The surface our binder covers is part helix and part loop, a hydrophobic patch with polar and charged side chains around it. It belongs to a ferritin-like diiron domain-containing protein from a Euryarchaeota archaeon. Every structure and outcome here is a computed prediction, and none comes from an assay.

Here is the target: MSKELIDGLNQSLQLEIMAIIMYLNHSYMVFGPNRKAMSDTLKGIARQEMNHMETLSKRIVGLGGVPTVKYPQINQTDRIEEMLKNDINAEKGGIERYKRNRELAEREGDLPTVNMLDTIIQQEQEHLDEFNNMMKHNPL

And here is the starting design, a helical minibinder of 89 residues: NEDLEFYDKLLAKLKEEVNLDNLHEAAKKVTALIAEGDGPKLGKSFGKFISRVGSSDDEEDRKWAVLILKAIWAIFEAQEERREKAARQ

Co-folded model of the target and the binder:
């Protein structure tokens, strides 16, 4: 088993932990007429990221690694546009890391890990699309 | 207030009873201690608590946030799986 793949999966796990905590923070800091809808969406996405956290942890253990408890520091903001920009950047960075992990797993012939990563990448793209849509404004 | 106080007391209890030198064993102990209570509560007070501890400048606090998050999610997922199996029968 490649140490490089285990390290890459742990990097994805760090980004997932950061995303979970950041999205939960945003979910109860949103105010105004759209508060409930945005908060519910953020909590729903955070729950899916919790599934990713468990899946990554199990795979890392299965490869003989140790799942990390580290993650990047989260910068708090009370500005909704900055929240969504940070959420978008987190999704983009997460997808990029997962694509690199997929290349490593494929090179090693680890098809179960490739299938796992393909599923997660699809779900992360849905999150990115949702955050991008939340940034959009309809004409008045 | 009472709900935030509950989570602060939980963190204090975990820090007293759990050693972070072995993270695998720490995760097991954290899960067991949280399971002794009334189960996971994924509400506003938990969200505020985990966001505060998870955004701390103190690296030890951030480790506690991860362990608590993993434990509550594992307990919640087990409860949801039981609900889904019961609904299908």
């Amino acid at each position: 088993m490649s140490k490089e793949l285990i390290d890459g999966l742990n990097q994805s796990l760090q980004l997932e932990i950061m995303a979970i905590i950041m999205y939960l923070n945003h979910s109860y800091m949103v105010f105004g007429p759209n508060r409930k809808a945005m908060s519910d969406t953020l909590k729903g996405i955070a729950r899916q990221e919790m599934n990713h956290m468990e899946t990554l942890s199990k795979r890392i253990v299965g490869l003989g690694g140790v799942p990390t408890v580290k993650y990047p520091q989260i910068n708090q903001t009370d500005r909704i546009e900055e929240m969504l920009k940070n959420d978008i950047n987190a999704e983009k960075g997460g997808i990029e890391r997962y694509k690199r992990n997929r290349e490593l797993a494929e090179r090693e012939g680890d098809l179960p890990t490739v299938n796992m990563l393909d599923t997660i990448i699809q779900q992360e793209q849905e999150h990115l699309d949702e955050f991008n849509n939340m940034m959009k404004h309809n004409p008045l | 207030n009472e709900d935030l106080e509950f989570y602060d007391k939980l963190l204090a209890k975990l820090k007293e009873e759990v050693n972070l030198d072995n993270l695998h064993e720490a995760a097991k102990k954290v899960t067991a201690l949280i399971a002794e209570g009334d189960g996971p509560k994924l509400g506003k007070s938990f969200g505020k608590f985990i966001s505060r501890v998870g955004s701390s400048d103190d690296e030890e606090d951030r480790k506690w946030a991860v362990l608590i998050l993993k434990a509550i999610w594992a307990i919640f997922e087990a409860q949801e799986e039981r609900r889904e199996k019961a609904a299908r029968q």

The binder's third helix lies against the target's N25, Y28 and Q76, and its fourth crosses the target's I17, I20, M50 and M53. Mutations are always in the binder, and each candidate is compared with the reference, the best design so far.

We begin with G54M+D57Q. G54, in the third helix, hydrogen-bonds through the backbone to the target's Y71, and D57, in a loop, grazes the target's Q73. This variant is predicted to keep roughly the reference's affinity, so the reference stays. The methionine lies against the target's I21, N25, I74 and Q76, but the binder shifts and the hydrogen bond from this position goes. Gains and losses may cancel.

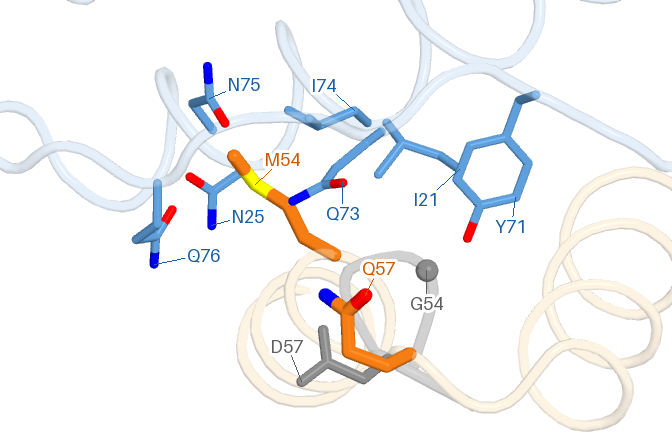
G54M+D57Q near the target's I21, N25, Y71, Q73, I74 and Q76, with old side chains gray, new ones orange and target residues blue. The close-ups each come from a single predicted structure, whose polar contacts are dashed; only those that persist from model to model count as bonds in the text.

Next is R62W, in the fourth helix, where the arginine rests on the target's Y71. With tryptophan, the computed verdict is impairment. No reliable pose emerges, so we can only guess that a rigid ring fits poorly where a flexible chain lay.

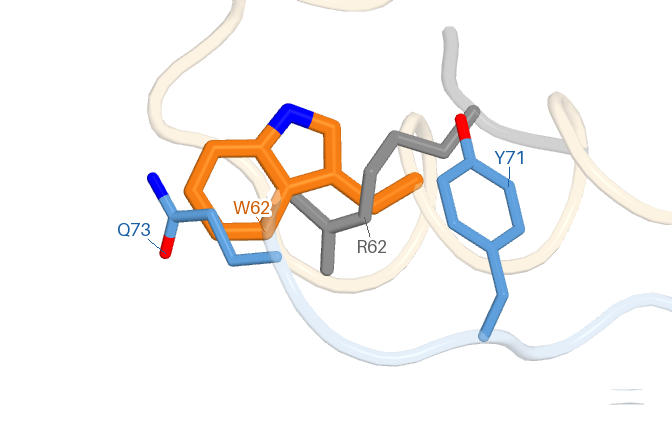
R62W, laid onto the earlier pose, beside the target's Y71 and Q73.

Now take L23K+E59K+L69H. L23 brushes the target's V69, E59 has no lasting contact, and L69 sits among the target's I20, M50 and M53. The combination seems to diminish predicted affinity, and the binder cannot be placed with confidence. A polar histidine in that greasy patch is one suspect, though the mutations are not separated.

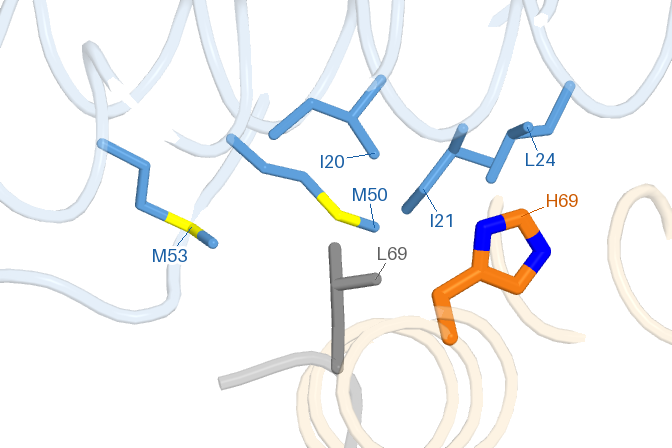
L69H with the target's I20, I21, L24, M50 and M53.

W73H changes a fourth-helix tryptophan that lies across the target's R47, M50, N51 and E54 and hydrogen-bonds to E54. Engineered into the reference, it greatly tightens modelled binding and becomes the new reference. Histidine hydrogen-bonds to the target's R47 and N51 while still touching M50 and E54. A smaller ring with polar atoms may suit this largely polar spot.

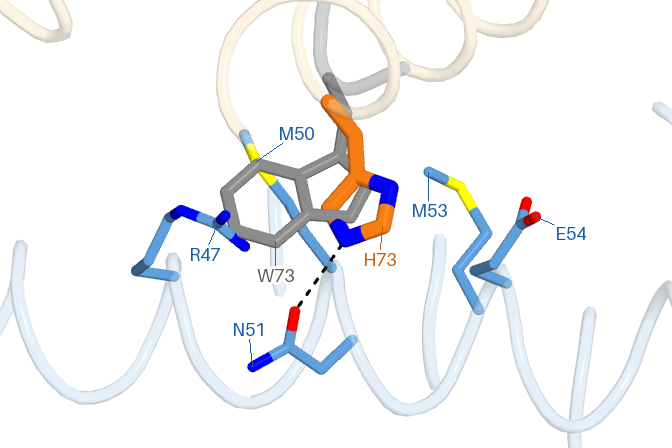
W73H among the target's R47, M50, N51, M53 and E54.

In K63E+K70R, the binder's K63 touches the target's V69, and the binder's K70 contacts the target's M53 and hydrogen-bonds to S57. The variant is expected to gain affinity, and we carry it forward. The arginine keeps M53 but lets go of S57. The binder's E63 stays on V69, and both it and E59 now form salt bridges with the target's own K70. Trading repulsion for attraction is the likely benefit.

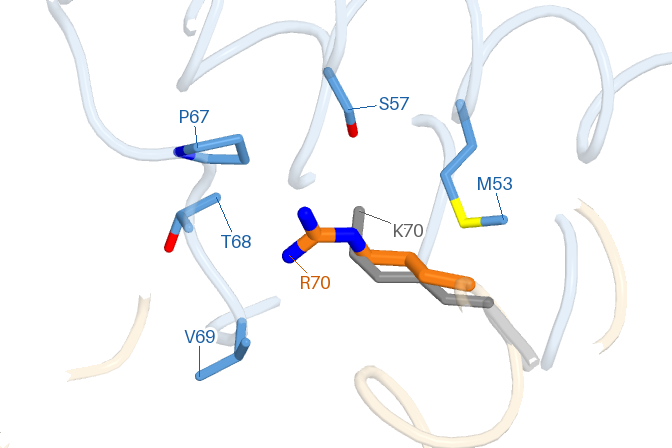
K70R near the target's M53, S57, P67, T68 and V69.

L69D puts an aspartate where leucine meets the target's I20, M50 and M53. The predicted verdict is severe impairment, with no dependable pose. Burying a carboxylate among nonpolar side chains probably costs it its water and offers no partner in return.

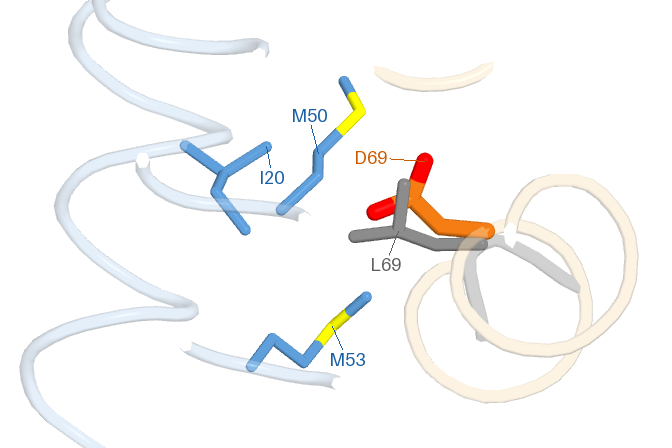
L69D, laid onto the earlier pose, with the target's I20, M50 and M53.

Consider K48R+S55D+S56R+V66P. K48 lies on the target's Y28 with a backbone hydrogen bond, the serines skim the region around the target's Q73, and V66 nestles against the target's I17, V69 and Y71. The set appears to cut computed affinity sharply. R48 loses hold of Y28, while P66 keeps the valine's partners. Proline may strain the fourth helix, but we cannot apportion the damage.

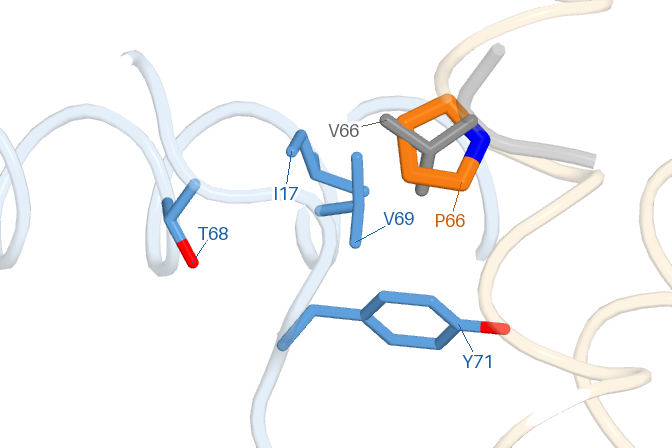
V66P against the target's I17, T68, V69 and Y71.

In K44E+E77L, K44 only grazes the target's Y28, and E77 the target's N51. Together these mutations tighten predicted binding, giving a new reference. E44 settles on Y28, with a backbone hydrogen bond, and forms a salt bridge with the target's K43. L77 rests against the target's E54. Both changes plausibly improve the charge match, adding an acid near a base and removing one near another acid.

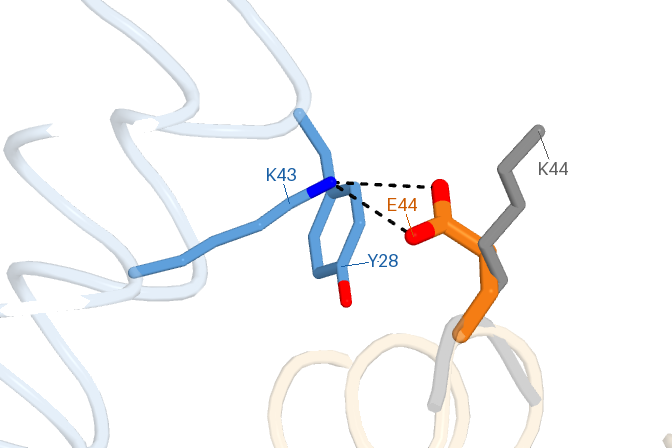
K44E beside the target's Y28 and K43.

Then comes K48R+S51E+R70Q. K48 holds the target's Y28, S51 fits against the target's L24 and Y28, and R70 touches the target's M53 and P67. This variant is predicted to lose a great deal of affinity. R48 lacks the backbone bond to Y28, Q70 keeps only M53, and E51 reaches instead toward the target's I21, N25 and Q76. Glutamate may be too large for the serine's niche.

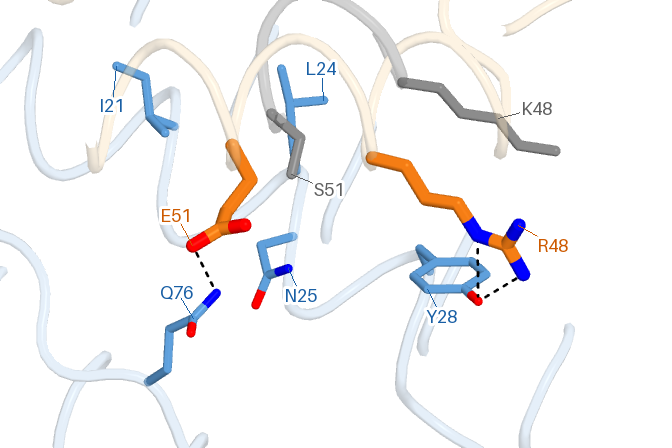
S51E+K48R with the target's I21, L24, N25, Y28 and Q76.

S51A+E63T+L77A alters that same serine, the glutamate paired with the target's K70, and the leucine on the target's E54. The modelled verdict is impairment. A51 touches the target's N25, T63 keeps V69 without the salt bridge, and A77 makes no lasting contact. Any of these changes could contribute.

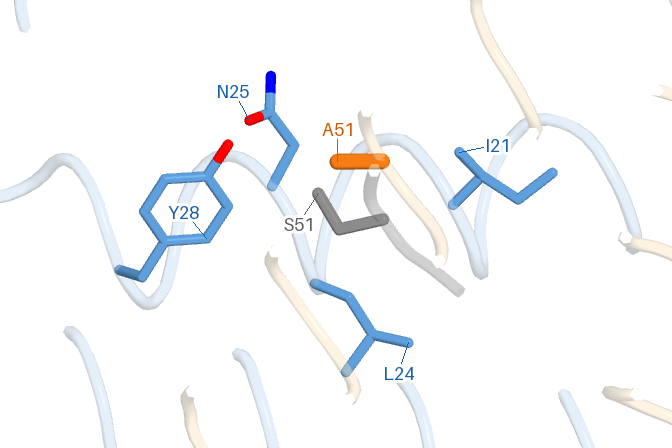
S51A near the target's I21, L24, N25 and Y28.

Now G54M comes alone, replacing the glycine bonded to the target's Y71. It seems to diminish predicted affinity drastically. Methionine again reaches the target's I21, N25, I74 and Q76, but the Y71 bond goes, as do the binder's E44 salt bridge and K48 backbone bond. The earlier, neutral candidate included D57Q and lacked that salt bridge, so making room for methionine may cost more in this reference.

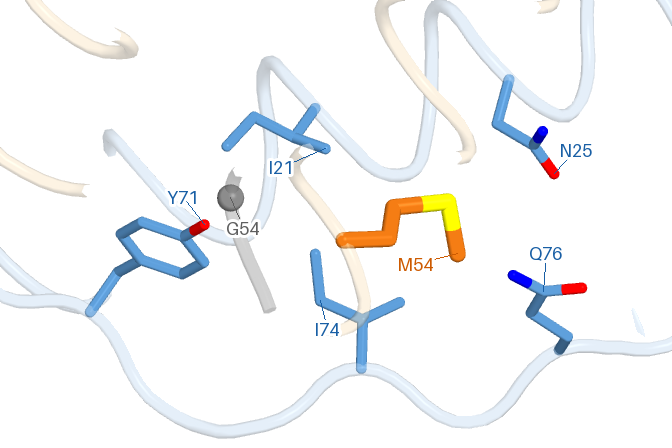
G54M, with the old binder laid onto the new pose, near the target's I21, N25, Y71, I74 and Q76.

In L42V+S51D+L69V+L77M, the loop residue L42 touches the target's R47, S51 its L24 and Y28, L69 its hydrophobic patch, and L77 its E54. These mutations greatly loosen computed binding and leave no trustworthy pose. A charge beside L24 and a shorter side chain in the patch are both possible causes.

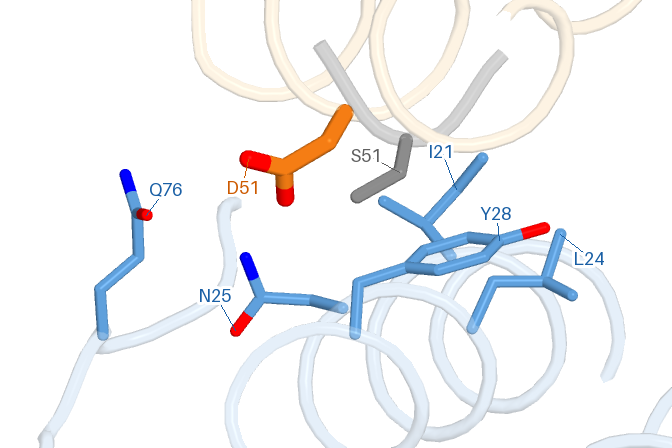
S51D, laid onto the earlier pose, with the target's I21, L24, N25, Y28 and Q76.

T31A+L33I+S51A+W64Y combines the serine beside the target's L24 and Y28 with positions that make no lasting contact. The variant is expected to gain affinity and becomes the reference. A51 fits against the target's L24, N25 and Y28, with a backbone hydrogen bond to N25, and the binder's S55 bonds to N25 too. Alanine may seat the helix more snugly, although it also appeared in a weaker candidate, and the other mutations could act through the fold.

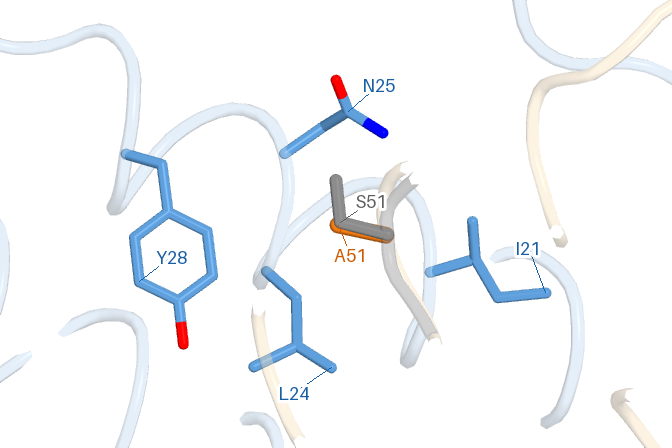
S51A against the target's I21, L24, N25 and Y28.

E63T by itself replaces the glutamate that touches the target's V69 and pairs with its K70. The predicted verdict is impairment. The salt bridge disappears, threonine hardly reaches V69, and other contacts with this target loop fall away. The glutamate appears to anchor the loop, which could also account for the earlier loss with S51A+E63T+L77A.

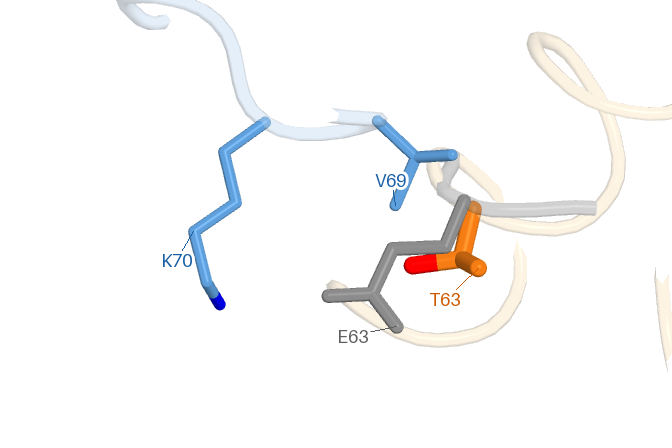
E63T beside the target's V69 and K70.

In L23P+G37D, L23 in the second helix touches the target's V66 and V69, while the loop residue G37 has no steady partner. The pair seems to leave modelled affinity about intact, and we keep the reference. Proline just brushes V66, and the aspartate finds no partner, suggesting that the leucine's contacts are peripheral.

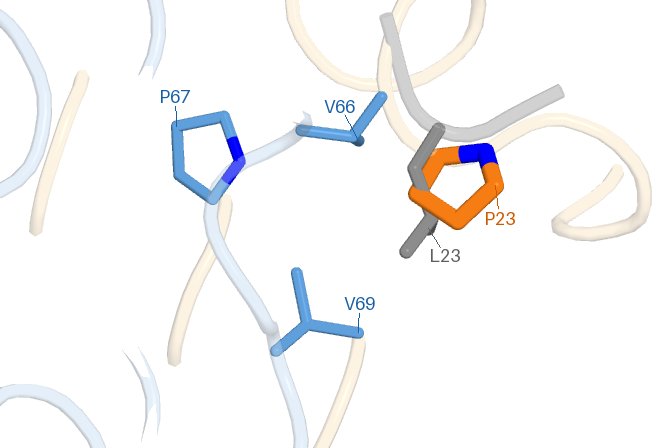
L23P near the target's V66, P67 and V69.

Take E59V+L67Y+H73F. E59 pairs with the target's K70, L67 touches its V69, and H73 hydrogen-bonds to its N51 and the backbone of M50. These mutations loosen predicted binding. Y67 keeps V69, and F73 spreads over the target's R47, M50, N51, M53 and E54, but the histidine's hydrogen bonds and the E59 salt bridge are gone. Either loss might be responsible.

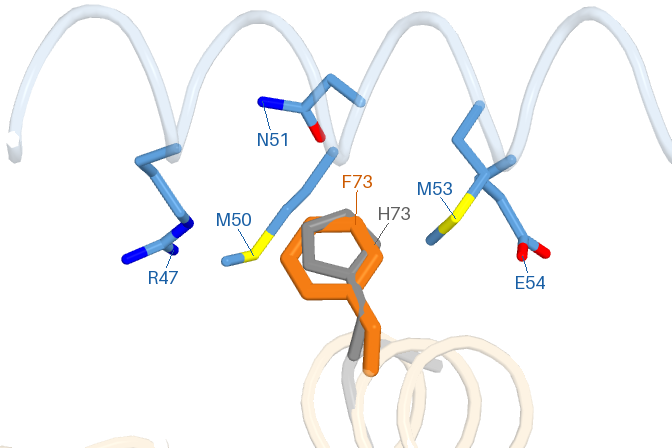
H73F among the target's R47, M50, N51, M53 and E54.

E17K+I72K+H73Y changes the same hydrogen-bonding histidine, along with residues that have no steady contact. The variant is predicted to gain affinity and becomes the reference. Tyrosine covers the target's R47, M50, N51 and E54 without the histidine's hydrogen bonds, and neither lysine engages the target. Those bonds therefore look dispensable, but the contacts alone do not explain the gain, and the lysines may share the credit.

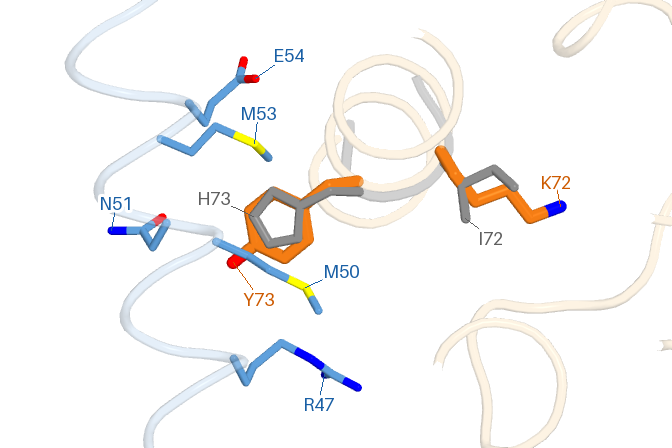
H73Y+I72K with the target's R47, M50, N51, M53 and E54.

That candidate is the best overall, with a confidently modelled interface and predicted binding far better than at the start.

Its sequence is: NEDLEFYDKLLAKLKEKVNLDNLHEAAKKVAAIIAEGDGPKLGESFGKFIARVGSSDDEEDREYAVLILRAKYAIFLAQEERREKAARQ

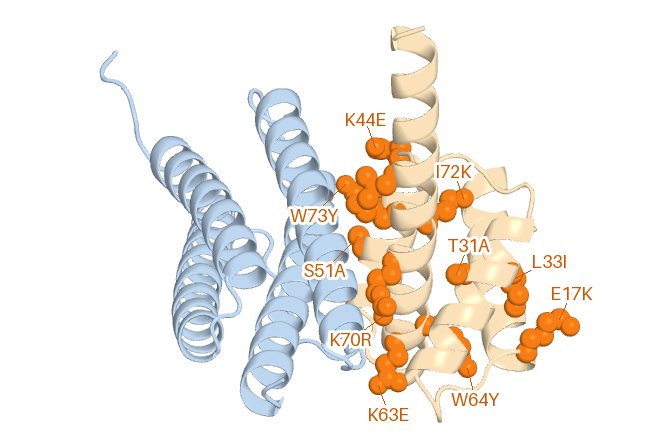
The final complex, with the target pale blue, the binder pale orange and side chains that differ from the start as orange spheres.

So what does this target want? The predictions favor a hydrophobic center, with the binder's L69 against the target's I20, M50 and M53, and the binder's V66 against the target's I17, V69 and Y71. Around it they favor matched charges: glutamates at binder positions 59 and 63 for the target's K70 and, with less direct evidence, a glutamate at 44 for the target's K43 and a leucine at 77 beside its E54.

Along the third helix, they favor a small residue at binder position 51 and glycine at 54, with K48 lying on the target's Y28. On the fourth, they favor keeping R62 on the target's Y71, and a single ring with a polar group, histidine or tyrosine, at 73. The clearest things to avoid are a charge at 69, bulk at 54, tryptophan at 62 and losing the acid at 63. Acids at 51, arginine at 48 and proline at 66 also look unfavorable, though we see them only alongside other mutations.